# Mutating a nanobody against a secreted protein

The surface this nanobody covers is built mostly from loops, with a small contribution from helices, and it mixes aromatic and aliphatic side chains with polar and acidic ones. The target is a secreted protein, possibly represented here by a single domain.

Target sequence: MTGSGPPLLFLDVDGPLIPFGAPPPAGYPTYPGPGSGPSGNPLVARVDPALGRRLLGLPCELVWATTWLADANDCLSPRLGLPQLPYVDWPVVDGTKGDGQLHWKTRTLVARAAGRAFAWVDDEISPADRRWVDAHSPGPALLHRVDPRVGLTEADFTALDAWLRTV

Starting nanobody (VHH): EVQLQESGGGLVQAGGSLRLSCAASGRTFIIYIIGWFRQAPGKEREFVAEIRWSSGSTYYADSVKGRFTISRDNAKNTVYLQMNSLKPEDTAVYYCAATREARLDEYYWGQGTQVTVSS

The predicted pose of the binder on its target:
Amino acid sequence: MTGSGPPLLFLDVDGPLIPFGAPPPAGYPTYPGPGSGPSGNPLVARVDPALGRRLLGLPCELVWATTWLADANDCLSPRLGLPQLPYVDWPVVDGTKGDGQLHWKTRTLVARAAGRAFAWVDDEISPADRRWVDAHSPGPALLHRVDPRVGLTEADFTALDAWLRTV
Amino acid sequence: EVQLQESGGGLVQAGGSLRLSCAASGRTFIIYIIGWFRQAPGKEREFVAEIRWSSGSTYYADSVKGRFTISRDNAKNTVYLQMNSLKPEDTAVYYCAATREARLDEYYWGQGTQVTVSS
């Protein structure tokens, strides 16, 4: 038993759920979906609703870790069939605190986990992030990078599920 | 919410340069896309350039590519538009604007700053 409560999974939107970059020749697939909310971002149509069932099947507490903030609950949760999730409300950024190579989310996510085991699913994770988290996280952490060109895949879910069951 | 204040407009001769500043205050800026728009007399407001605060990614209108550069200074919470090789057709009121990725149809606007390029 490490930390209190189930492990956390910090989930980014852009990349893991909304693929971008090098689309296939016919363009990225789009999906019809309910509950889009008052979004002005047309890329929401790229979110595959089937990912929701896979996310809910993971043995963890899901937390939005995205620049979308609460809008992820308005625009994405209904499409994915997710309940309203907690989200990370990022601190006011003064722009001078990082060491330049650490992702801007990294310190905040470790603090938010507060010693609970956590996975972080994002398209922007570096070796510097892994070293810093290894040195500073009181609990176990998995920094799981996804390829933003394709987003979350079955292999990702298999790896996440396996890790989450060990903590 | 975010509040925006532009500065740096003025009169400049064709071929010259100006740097516009957009100082942002309020909530965490990491969630915003900050951009510049311009409006010449009798024309609709048009997009010029944008930068995503979180990633630093930039995008430019074709009419300004290679001449204008948008950048940010995280320490000062400020976005800059460096305008080089200015032409009389660049004459306009320039507006700083902010939006969130989830709300691309909702903008917070600054008051605007006049740029006049004389031939």
């Amino acid at each position: 038993m490490t930390g209190s409560g189930p492990p956390l999974l910090f989930l980014d939107v852009d990349g893991p759920l909304i693929p971008f970059g090098a689309p296939p020749p016919a363009g990225y697939p789009t999906y019809p979906g309910p509950g889009s909310g008052p979004s002005g971002n047309p890329l929401v149509a790229r979110v595959d609703p089937a990912l929701g069932r896979r996310l809910l099947g993971l043995p963890c507490e899901l937390v939005w870790a995205t620049t979308w903030l609460a809008d992820a609950n308005d625009c994405l949760s209904p499409r994915l069939g997710l309940p309203q999730l907690p989200y990370v409300d990022w601190p006011v950024v003064d722009g001078t605190k990082g060491d330049g190579q650490l992702h801007w989310k990294t310190r905040t996510l470790v603090a938010r986990a507060a010693g609970r085991a956590f996975a972080w699913v994002d398209d922007e994770i570096s070796p510097a992030d892994r070293r810093w988290v290894d040195a500073h996280s009181p609990g176990p952490a998995l920094l799981h990078r996804v390829d933003p060109r394709v987003g979350l895949t079955e292999a990702d879910f298999t790896a996440l599920d396996a890790w989450l069951r060990t903590v | 919410e975010v509040q925006l204040q532009e500065s740096g407009g003025g009169l400049v001769q064709a071929g010259g340069s100006l740097r516009l500043s957009c100082a942002a205050s309020g909530r965490t800026f990491i969630i915003y896309i900050i951009g510049w728009f311009r409006q010449a007399p009798g024309k609709e407001r048009e997009f010029v350039a944008e930068i995503r605060w979180s990633s630093g990614s930039t995008y430019y209108a074709d009419s300004v590519k290679g001449r204008f550069t948008i950048s940010r200074d995280n320490a000062k919470n400020t976005v800059y538009l460096q305008m080089n090789s200015l032409k009389p057709e660049d004459t306009a009121v320039y507006y700083c604007a902010a939006t969130r990725e989830a709300r691309l149809d909702e903008y917070y606007w600054g008051q605007g700053t006049q740029v006049t390029v004389s031939s």

All structures and binding effects described here are computed by a model, not measured in a laboratory. Numbering runs sequentially along each chain, without an antibody scheme, and residues belong to the nanobody unless marked as the target's.

The starting design is the first running best. Each variant is made from the running best and compared with it, and its mutations carry forward only if it takes over that role.

## p.Thr28Ile

With p.Thr28Ile, predicted binding is weaker. Thr28 in CDR1 rests against target Val92. Isoleucine would seem to suit that nonpolar neighbour, yet the model cannot place the variant confidently, so the contacts leave the loss unexplained.

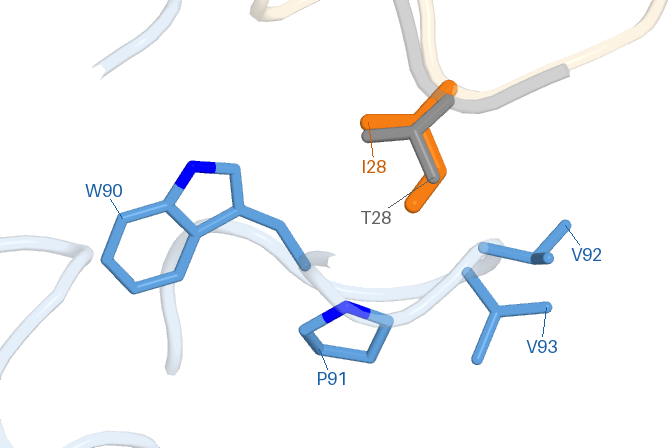
The p.Thr28Ile site, with the old side chain gray, the new one orange, and target Trp90, Pro91, Val92 and Val93 blue. Only one of the repeated predictions is pictured each time, with dashes for its possible hydrogen bonds; some don't hold up in repeat predictions, and the text doesn't count them.

## p.Ile31Pro

The mutation p.Ile31Pro is predicted to be damaging. Ile31 in CDR1 lies against target Thr67 and Leu69, and no reliable complex emerges with proline, which may shrink that contact or distort the loop's backbone.

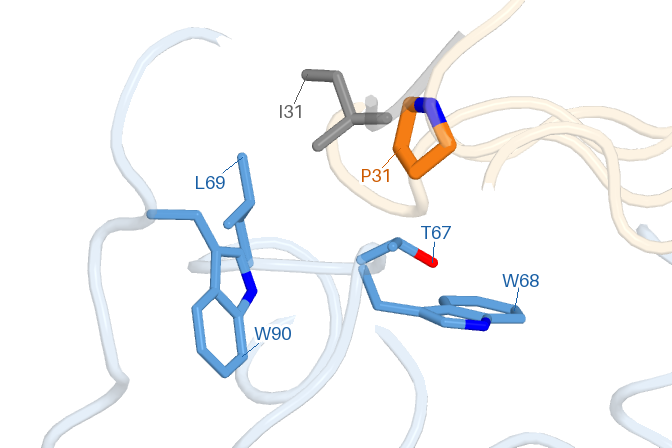
The p.Ile31Pro site beside target Thr67, Trp68 and Leu69.

## p.Ile30Ala/p.Arg103Asn/p.Asp105Thr

Together, p.Ile30Ala/p.Arg103Asn/p.Asp105Thr are expected to reduce affinity. Ile30 in CDR1 touches target Trp104. In CDR3, Arg103 forms salt bridges with target Asp71 and Asp74, while Asp105 has no stable partner. Lost packing or lost charge could explain the variant's uncertain placement.

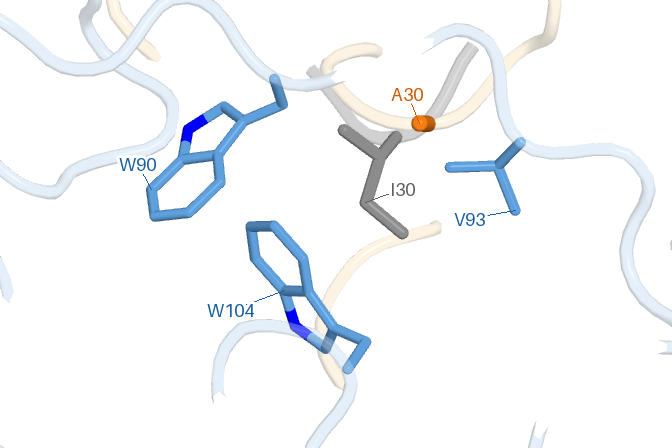
An overlay of p.Ile30Ala on the earlier pose, near target Trp90, Val93 and Trp104.

## p.Glu101Asn

By the model, p.Glu101Asn makes the nanobody less likely to bind. Glu101 in CDR3 makes a backbone hydrogen bond to target Asn41 but sits near the like charge of target Asp14. Asparagine removes that charge, yet gives no dependable complex, perhaps because it is too short for the site.

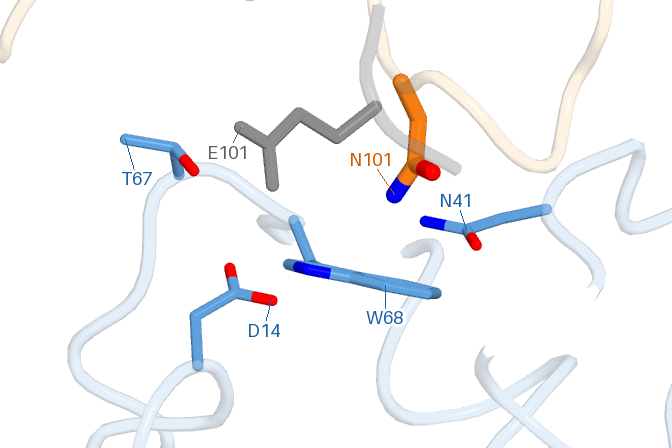
An overlay of p.Glu101Asn on the earlier pose, near target Asp14, Asn41 and Trp68.

## p.Arg27Gln/p.Ile30Met/p.Arg103Asn

Predicted binding weakens with p.Arg27Gln/p.Ile30Met/p.Arg103Asn. Arg27 in CDR1 pairs with target Asp89, so this variant removes two salt-bridging arginines while reshaping the side chain that meets target Trp104. Its position on the target is unclear, and no single mutation can be blamed.

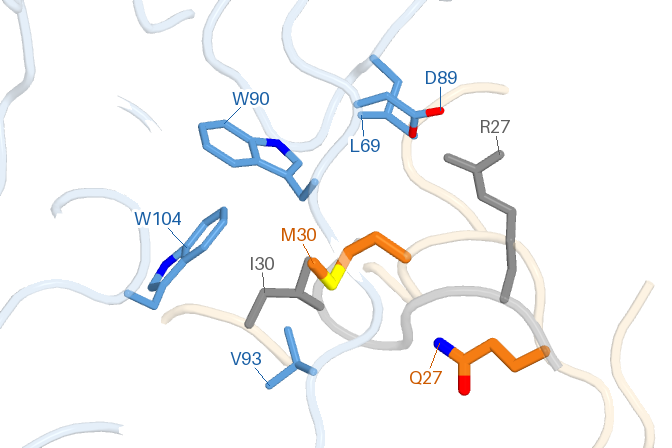
Overlays of p.Ile30Met and p.Arg27Gln on the earlier pose, near target Asp89 and Trp104.

## p.Ile31Thr/p.Arg100Tyr/p.Leu104Gln

The combination p.Ile31Thr/p.Arg100Tyr/p.Leu104Gln is predicted to be damaging. In CDR3, Arg100 forms a salt bridge with target Asp71, and Leu104 leans on target Asn41. Removing that charge and making two nonpolar contact residues polar may each contribute to the lack of a convincing complex.

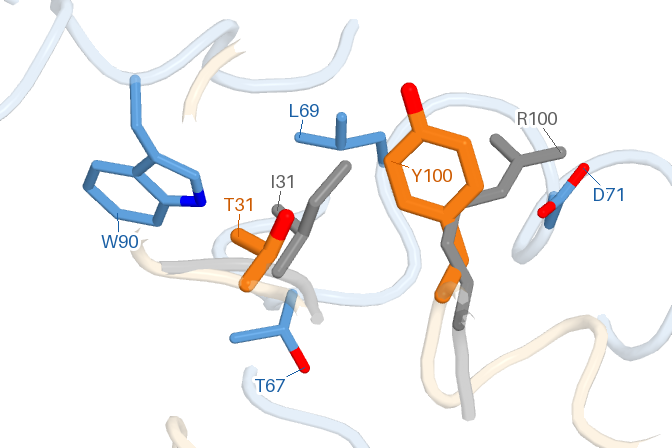
Overlays of p.Ile31Thr and p.Arg100Tyr on the earlier pose, near target Thr67, Leu69 and Asp71.

## p.Arg27Lys/p.Ser54Glu/p.Leu104Pro

With p.Arg27Lys/p.Ser54Glu/p.Leu104Pro, predicted binding is stronger, and this variant becomes the running best. In CDR2, Glu54 keeps serine's contact with target Trp104 and adds a hydrogen bond to it, despite the nearby negative charge of target Glu124. Lys27 gives up the salt bridge to target Asp89, while Pro104 still meets target Asn41.

CDR3 also adjusts. Glu101 gains packing against target Leu43 and a hydrogen bond to target Trp68, and the backbone hydrogen bond of Ala102 moves from target Ser39 to Asn41. Proline may stiffen the loop in a useful shape, but the three mutations cannot be credited separately.

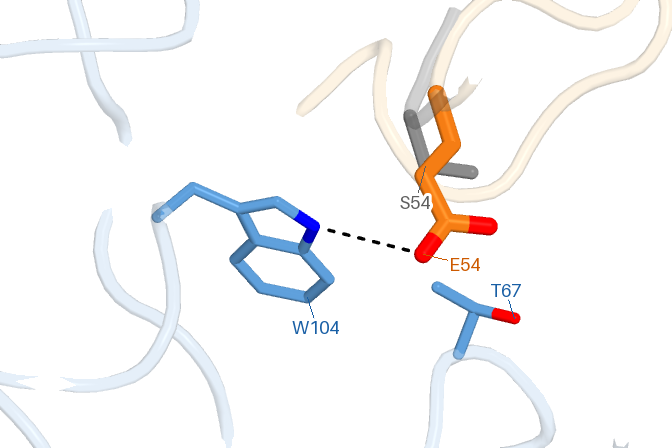
The p.Ser54Glu site beside target Thr67 and Trp104.

## p.Glu54Val

The mutation p.Glu54Val is expected to reduce affinity sharply. Valine cannot make glutamate's hydrogen bond to target Trp104, and the model finds no trustworthy arrangement. Reach and polarity seem to matter more here than relieving repulsion from target Glu124.

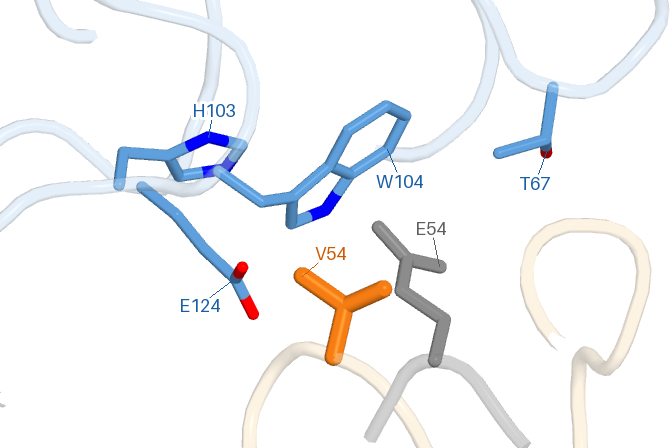
The p.Glu54Val site beside target Thr67, Trp104 and Glu124.

## p.Ile30Thr/p.Arg100Lys/p.Arg103Lys

Predicted binding is far weaker for p.Ile30Thr/p.Arg100Lys/p.Arg103Lys, which cannot be placed reliably. Both arginines pair with target Asp71, and lysine keeps their charge without their flat, multiply hydrogen-bonding tip. That geometry may matter, although poorer packing of Thr30 against target Trp104 is another explanation.

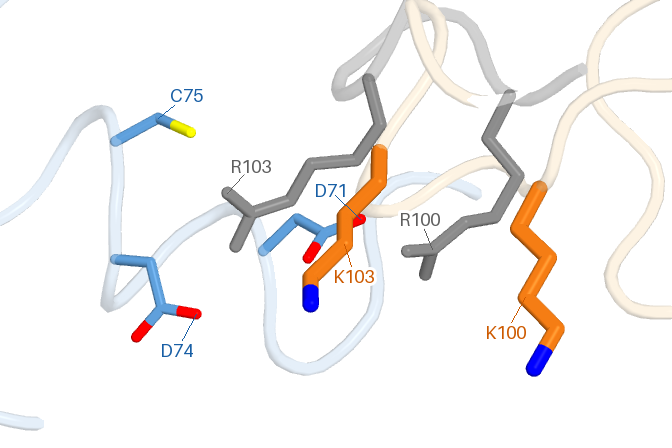
Overlays of p.Arg103Lys and p.Arg100Lys on the earlier pose, near target Asp71 and Asp74.

## p.Ile30His/p.Glu101Thr/p.Pro104Asn

By the model, p.Ile30His/p.Glu101Thr/p.Pro104Asn is much less likely to bind. The replaced residues touch target Trp104, Leu43, Trp68 and Asn41. With no credible new complex to inspect, disturbed packing and a looser CDR3 are only possible causes.

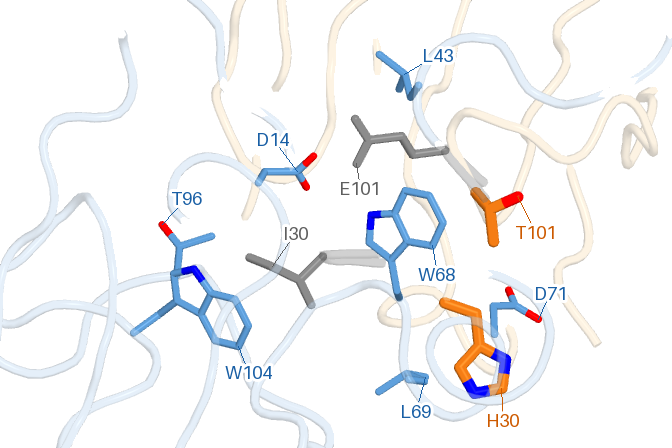
Overlays of p.Glu101Thr and p.Ile30His on the earlier pose, near target Leu43, Trp68 and Trp104.

## p.Thr28Tyr

The mutation p.Thr28Tyr is predicted to be tolerated, with essentially no change, and is not carried forward. Thr28 now only grazes target Trp90, whereas tyrosine lies against target Leu69 and Asp89 and hydrogen-bonds to the latter. Extra contacts therefore need not improve a design.

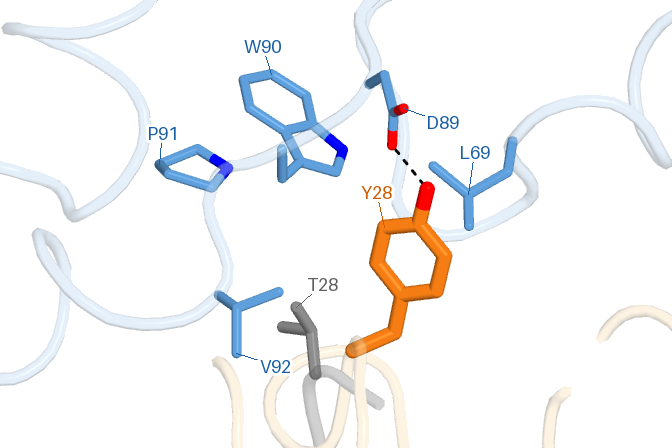
The p.Thr28Tyr site beside target Leu69, Asp89 and Trp90.

## p.Ala102Ser

The mutation p.Ala102Ser is expected to enhance affinity and joins the running best. Serine retains alanine's backbone hydrogen bond to target Asn41 and its packing against target Trp68 and Asp71, while adding a hydrogen bond to that aspartate. Arg100 also gains hydrogen bonds to the backbone of target Thr67 and Trp68. A small hydroxyl appears to give the carboxylate a partner without crowding it.

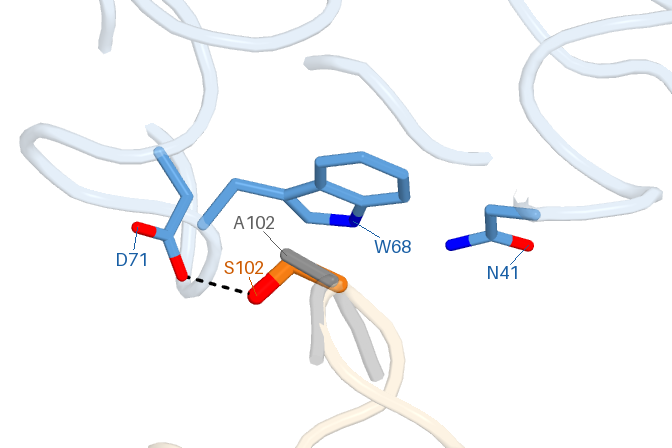
The p.Ala102Ser site beside target Asn41, Trp68 and Asp71.

## p.Glu101Gln/p.Ser102Ala/p.Arg103Ser

The set p.Glu101Gln/p.Ser102Ala/p.Arg103Ser is predicted to be severely damaging and yields no well-defined complex. It removes two partners of target Asp71, the Ser102 hydroxyl and the Arg103 charge. That is a plausible cause, though the effect of Gln101 is not isolated.

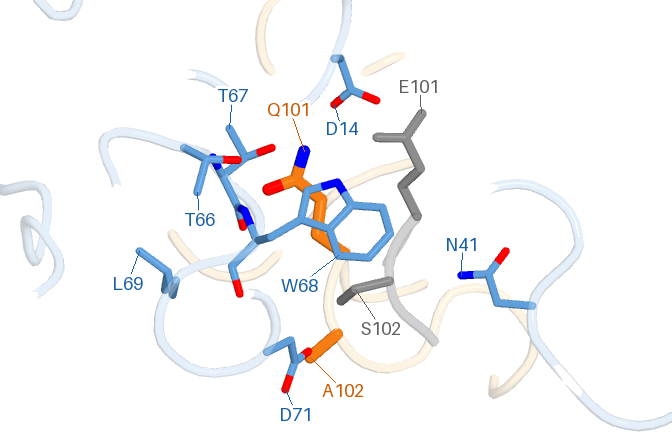
Overlays of p.Glu101Gln and p.Ser102Ala on the earlier pose, near target Asp14, Trp68 and Asp71.

## p.Ser102Val

With p.Ser102Val, predicted binding is much weaker and the placement doubtful. Valine lacks the hydroxyl that bonds to target Asp71, but so does alanine, which fits. Its branched bulk probably crowds the space beside target Trp68.

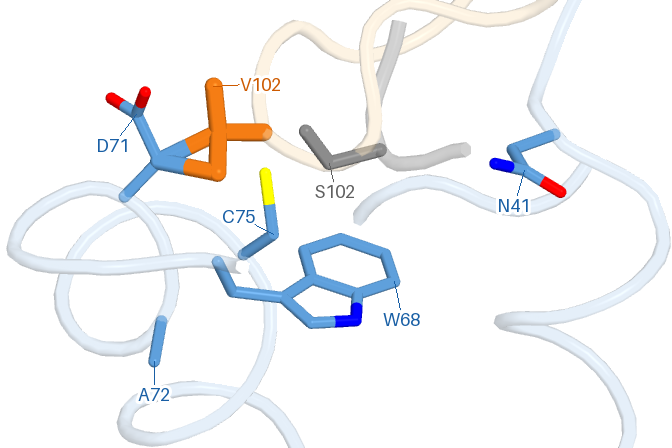
The p.Ser102Val site beside target Asn41, Trp68 and Asp71.

## p.Ile31Val/p.Arg103Met/p.Asp105Phe

A large drop in affinity is expected from p.Ile31Val/p.Arg103Met/p.Asp105Phe. Valine shortens the side chain facing target Thr67 and Leu69, methionine cannot form a salt bridge with target Asp71, and phenylalanine adds bulk where Asp105 just brushes target Ser39. The modelled complex is unreliable, and any of these could contribute.

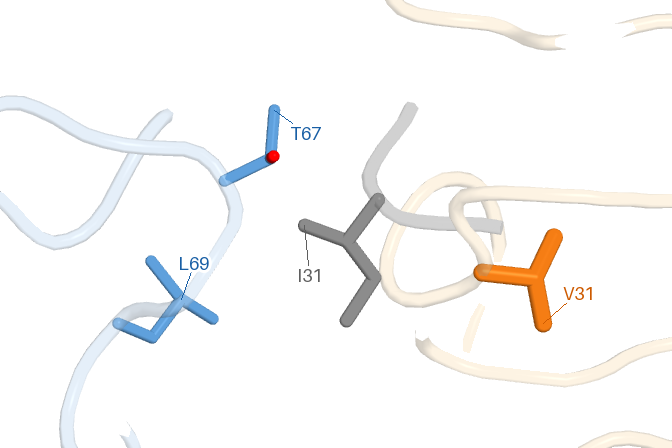
An overlay of p.Ile31Val on the earlier pose, near target Thr67 and Leu69.

## p.Pro104Ile

By the model, p.Pro104Ile leaves the nanobody far less likely to bind, with no clear position on the target. Both proline and the original leucine touch target Asn41, so that contact alone does not explain the loss. Proline's ring may support a loop shape that isoleucine disfavors.

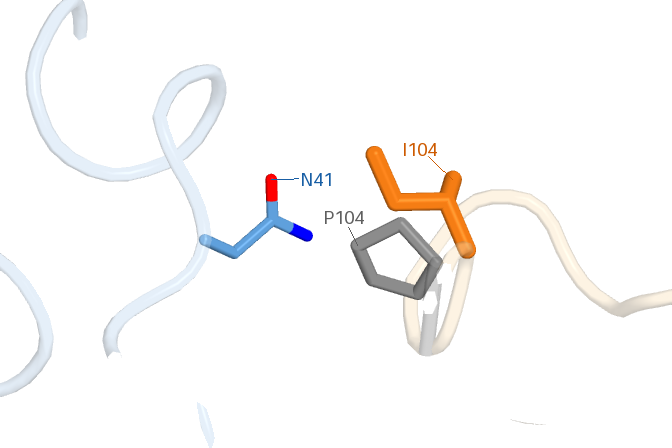
An overlay of p.Pro104Ile on the earlier pose, near target Asn41.

## p.Ser57Arg/p.Thr99Arg/p.Glu101Gln

The combination p.Ser57Arg/p.Thr99Arg/p.Glu101Gln is predicted to be advantageous and becomes the running best. Gln101 preserves glutamate's length and its packing against target Leu43 and Trp68. It loses the hydrogen bond to that tryptophan but makes one to target Asp14, replacing a like-charge encounter. Arg52 in CDR2 gains a salt bridge to the same aspartate.

Also in CDR2, Arg57 reaches target Phe20, where serine had no lasting contact. Position 99 in CDR3 has no steady partner before or after, and Arg103 loses its packing against target Asp71 while keeping the salt bridge. Relief of repulsion is an attractive explanation, but the gain belongs to the three mutations together.

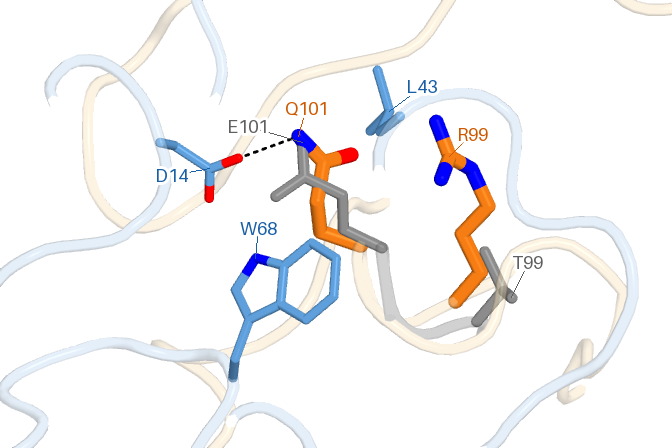
The p.Glu101Gln and p.Thr99Arg sites, with target Asp14, Leu43 and Trp68.

## p.Gln101Gly

Predicted binding is far weaker with p.Gln101Gly, and the model settles on no convincing complex. Glycine has no side chain to meet target Asp14, Leu43 and Trp68, and it may also make CDR3 too flexible.

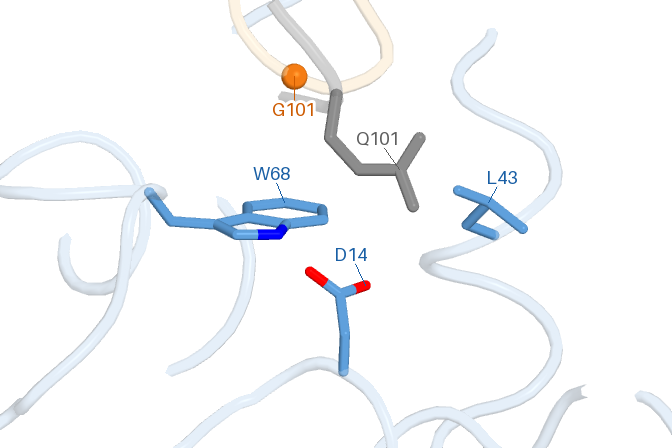
An overlay of p.Gln101Gly on the earlier pose, near target Asp14, Leu43 and Trp68.

## The final design

The overall best carries p.Arg27Lys/p.Ser54Glu/p.Ser57Arg/p.Thr99Arg/p.Glu101Gln/p.Ala102Ser/p.Leu104Pro. Its predicted binding is far stronger than that of the starting design, although confidence in the modelled interface is only moderate.

Final sequence: EVQLQESGGGLVQAGGSLRLSCAASGKTFIIYIIGWFRQAPGKEREFVAEIRWESGRTYYADSVKGRFTISRDNAKNTVYLQMNSLKPEDTAVYYCAARRQSRPDEYYWGQGTQVTVSS

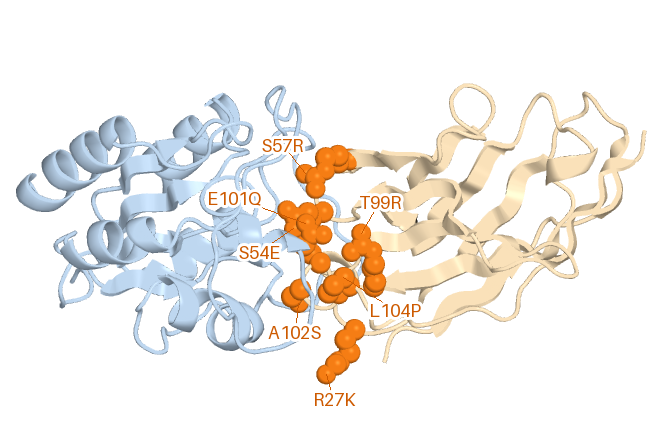
The whole final complex, with the target pale blue, the nanobody pale orange, and side chains that differ from the start as orange spheres.

## What this target wants from a binder

The predictions favor an interface centred on CDR3 positions 100 to 104. Target Asp71 is met by two arginines, at 100 and 103, and a small hydrogen-bond donor at 102. Position 101 suits a long polar side chain that covers target Leu43 and Trp68, with neutral glutamine also complementing target Asp14. Proline is favored at 104, against target Asn41.

Around this core, the best design keeps isoleucines at 30 and 31, against target Trp104 and target Thr67 and Leu69 respectively. Glu54 touches target Trp104 and, in the final complex, hydrogen-bonds to target Thr67, while Arg52 and Arg57 meet target Asp14 and Phe20. Support for positions 30, 57, 100 and 103 comes from contacts and combined mutations, and for 52 from contacts alone.

The predictions argue against isoleucine at 28 or 104, proline at 31, valine at 54 or 102, and short side chains at 101. Every variant that replaces Arg100 or Arg103 also fares worse in the model, so both are best kept facing target Asp71.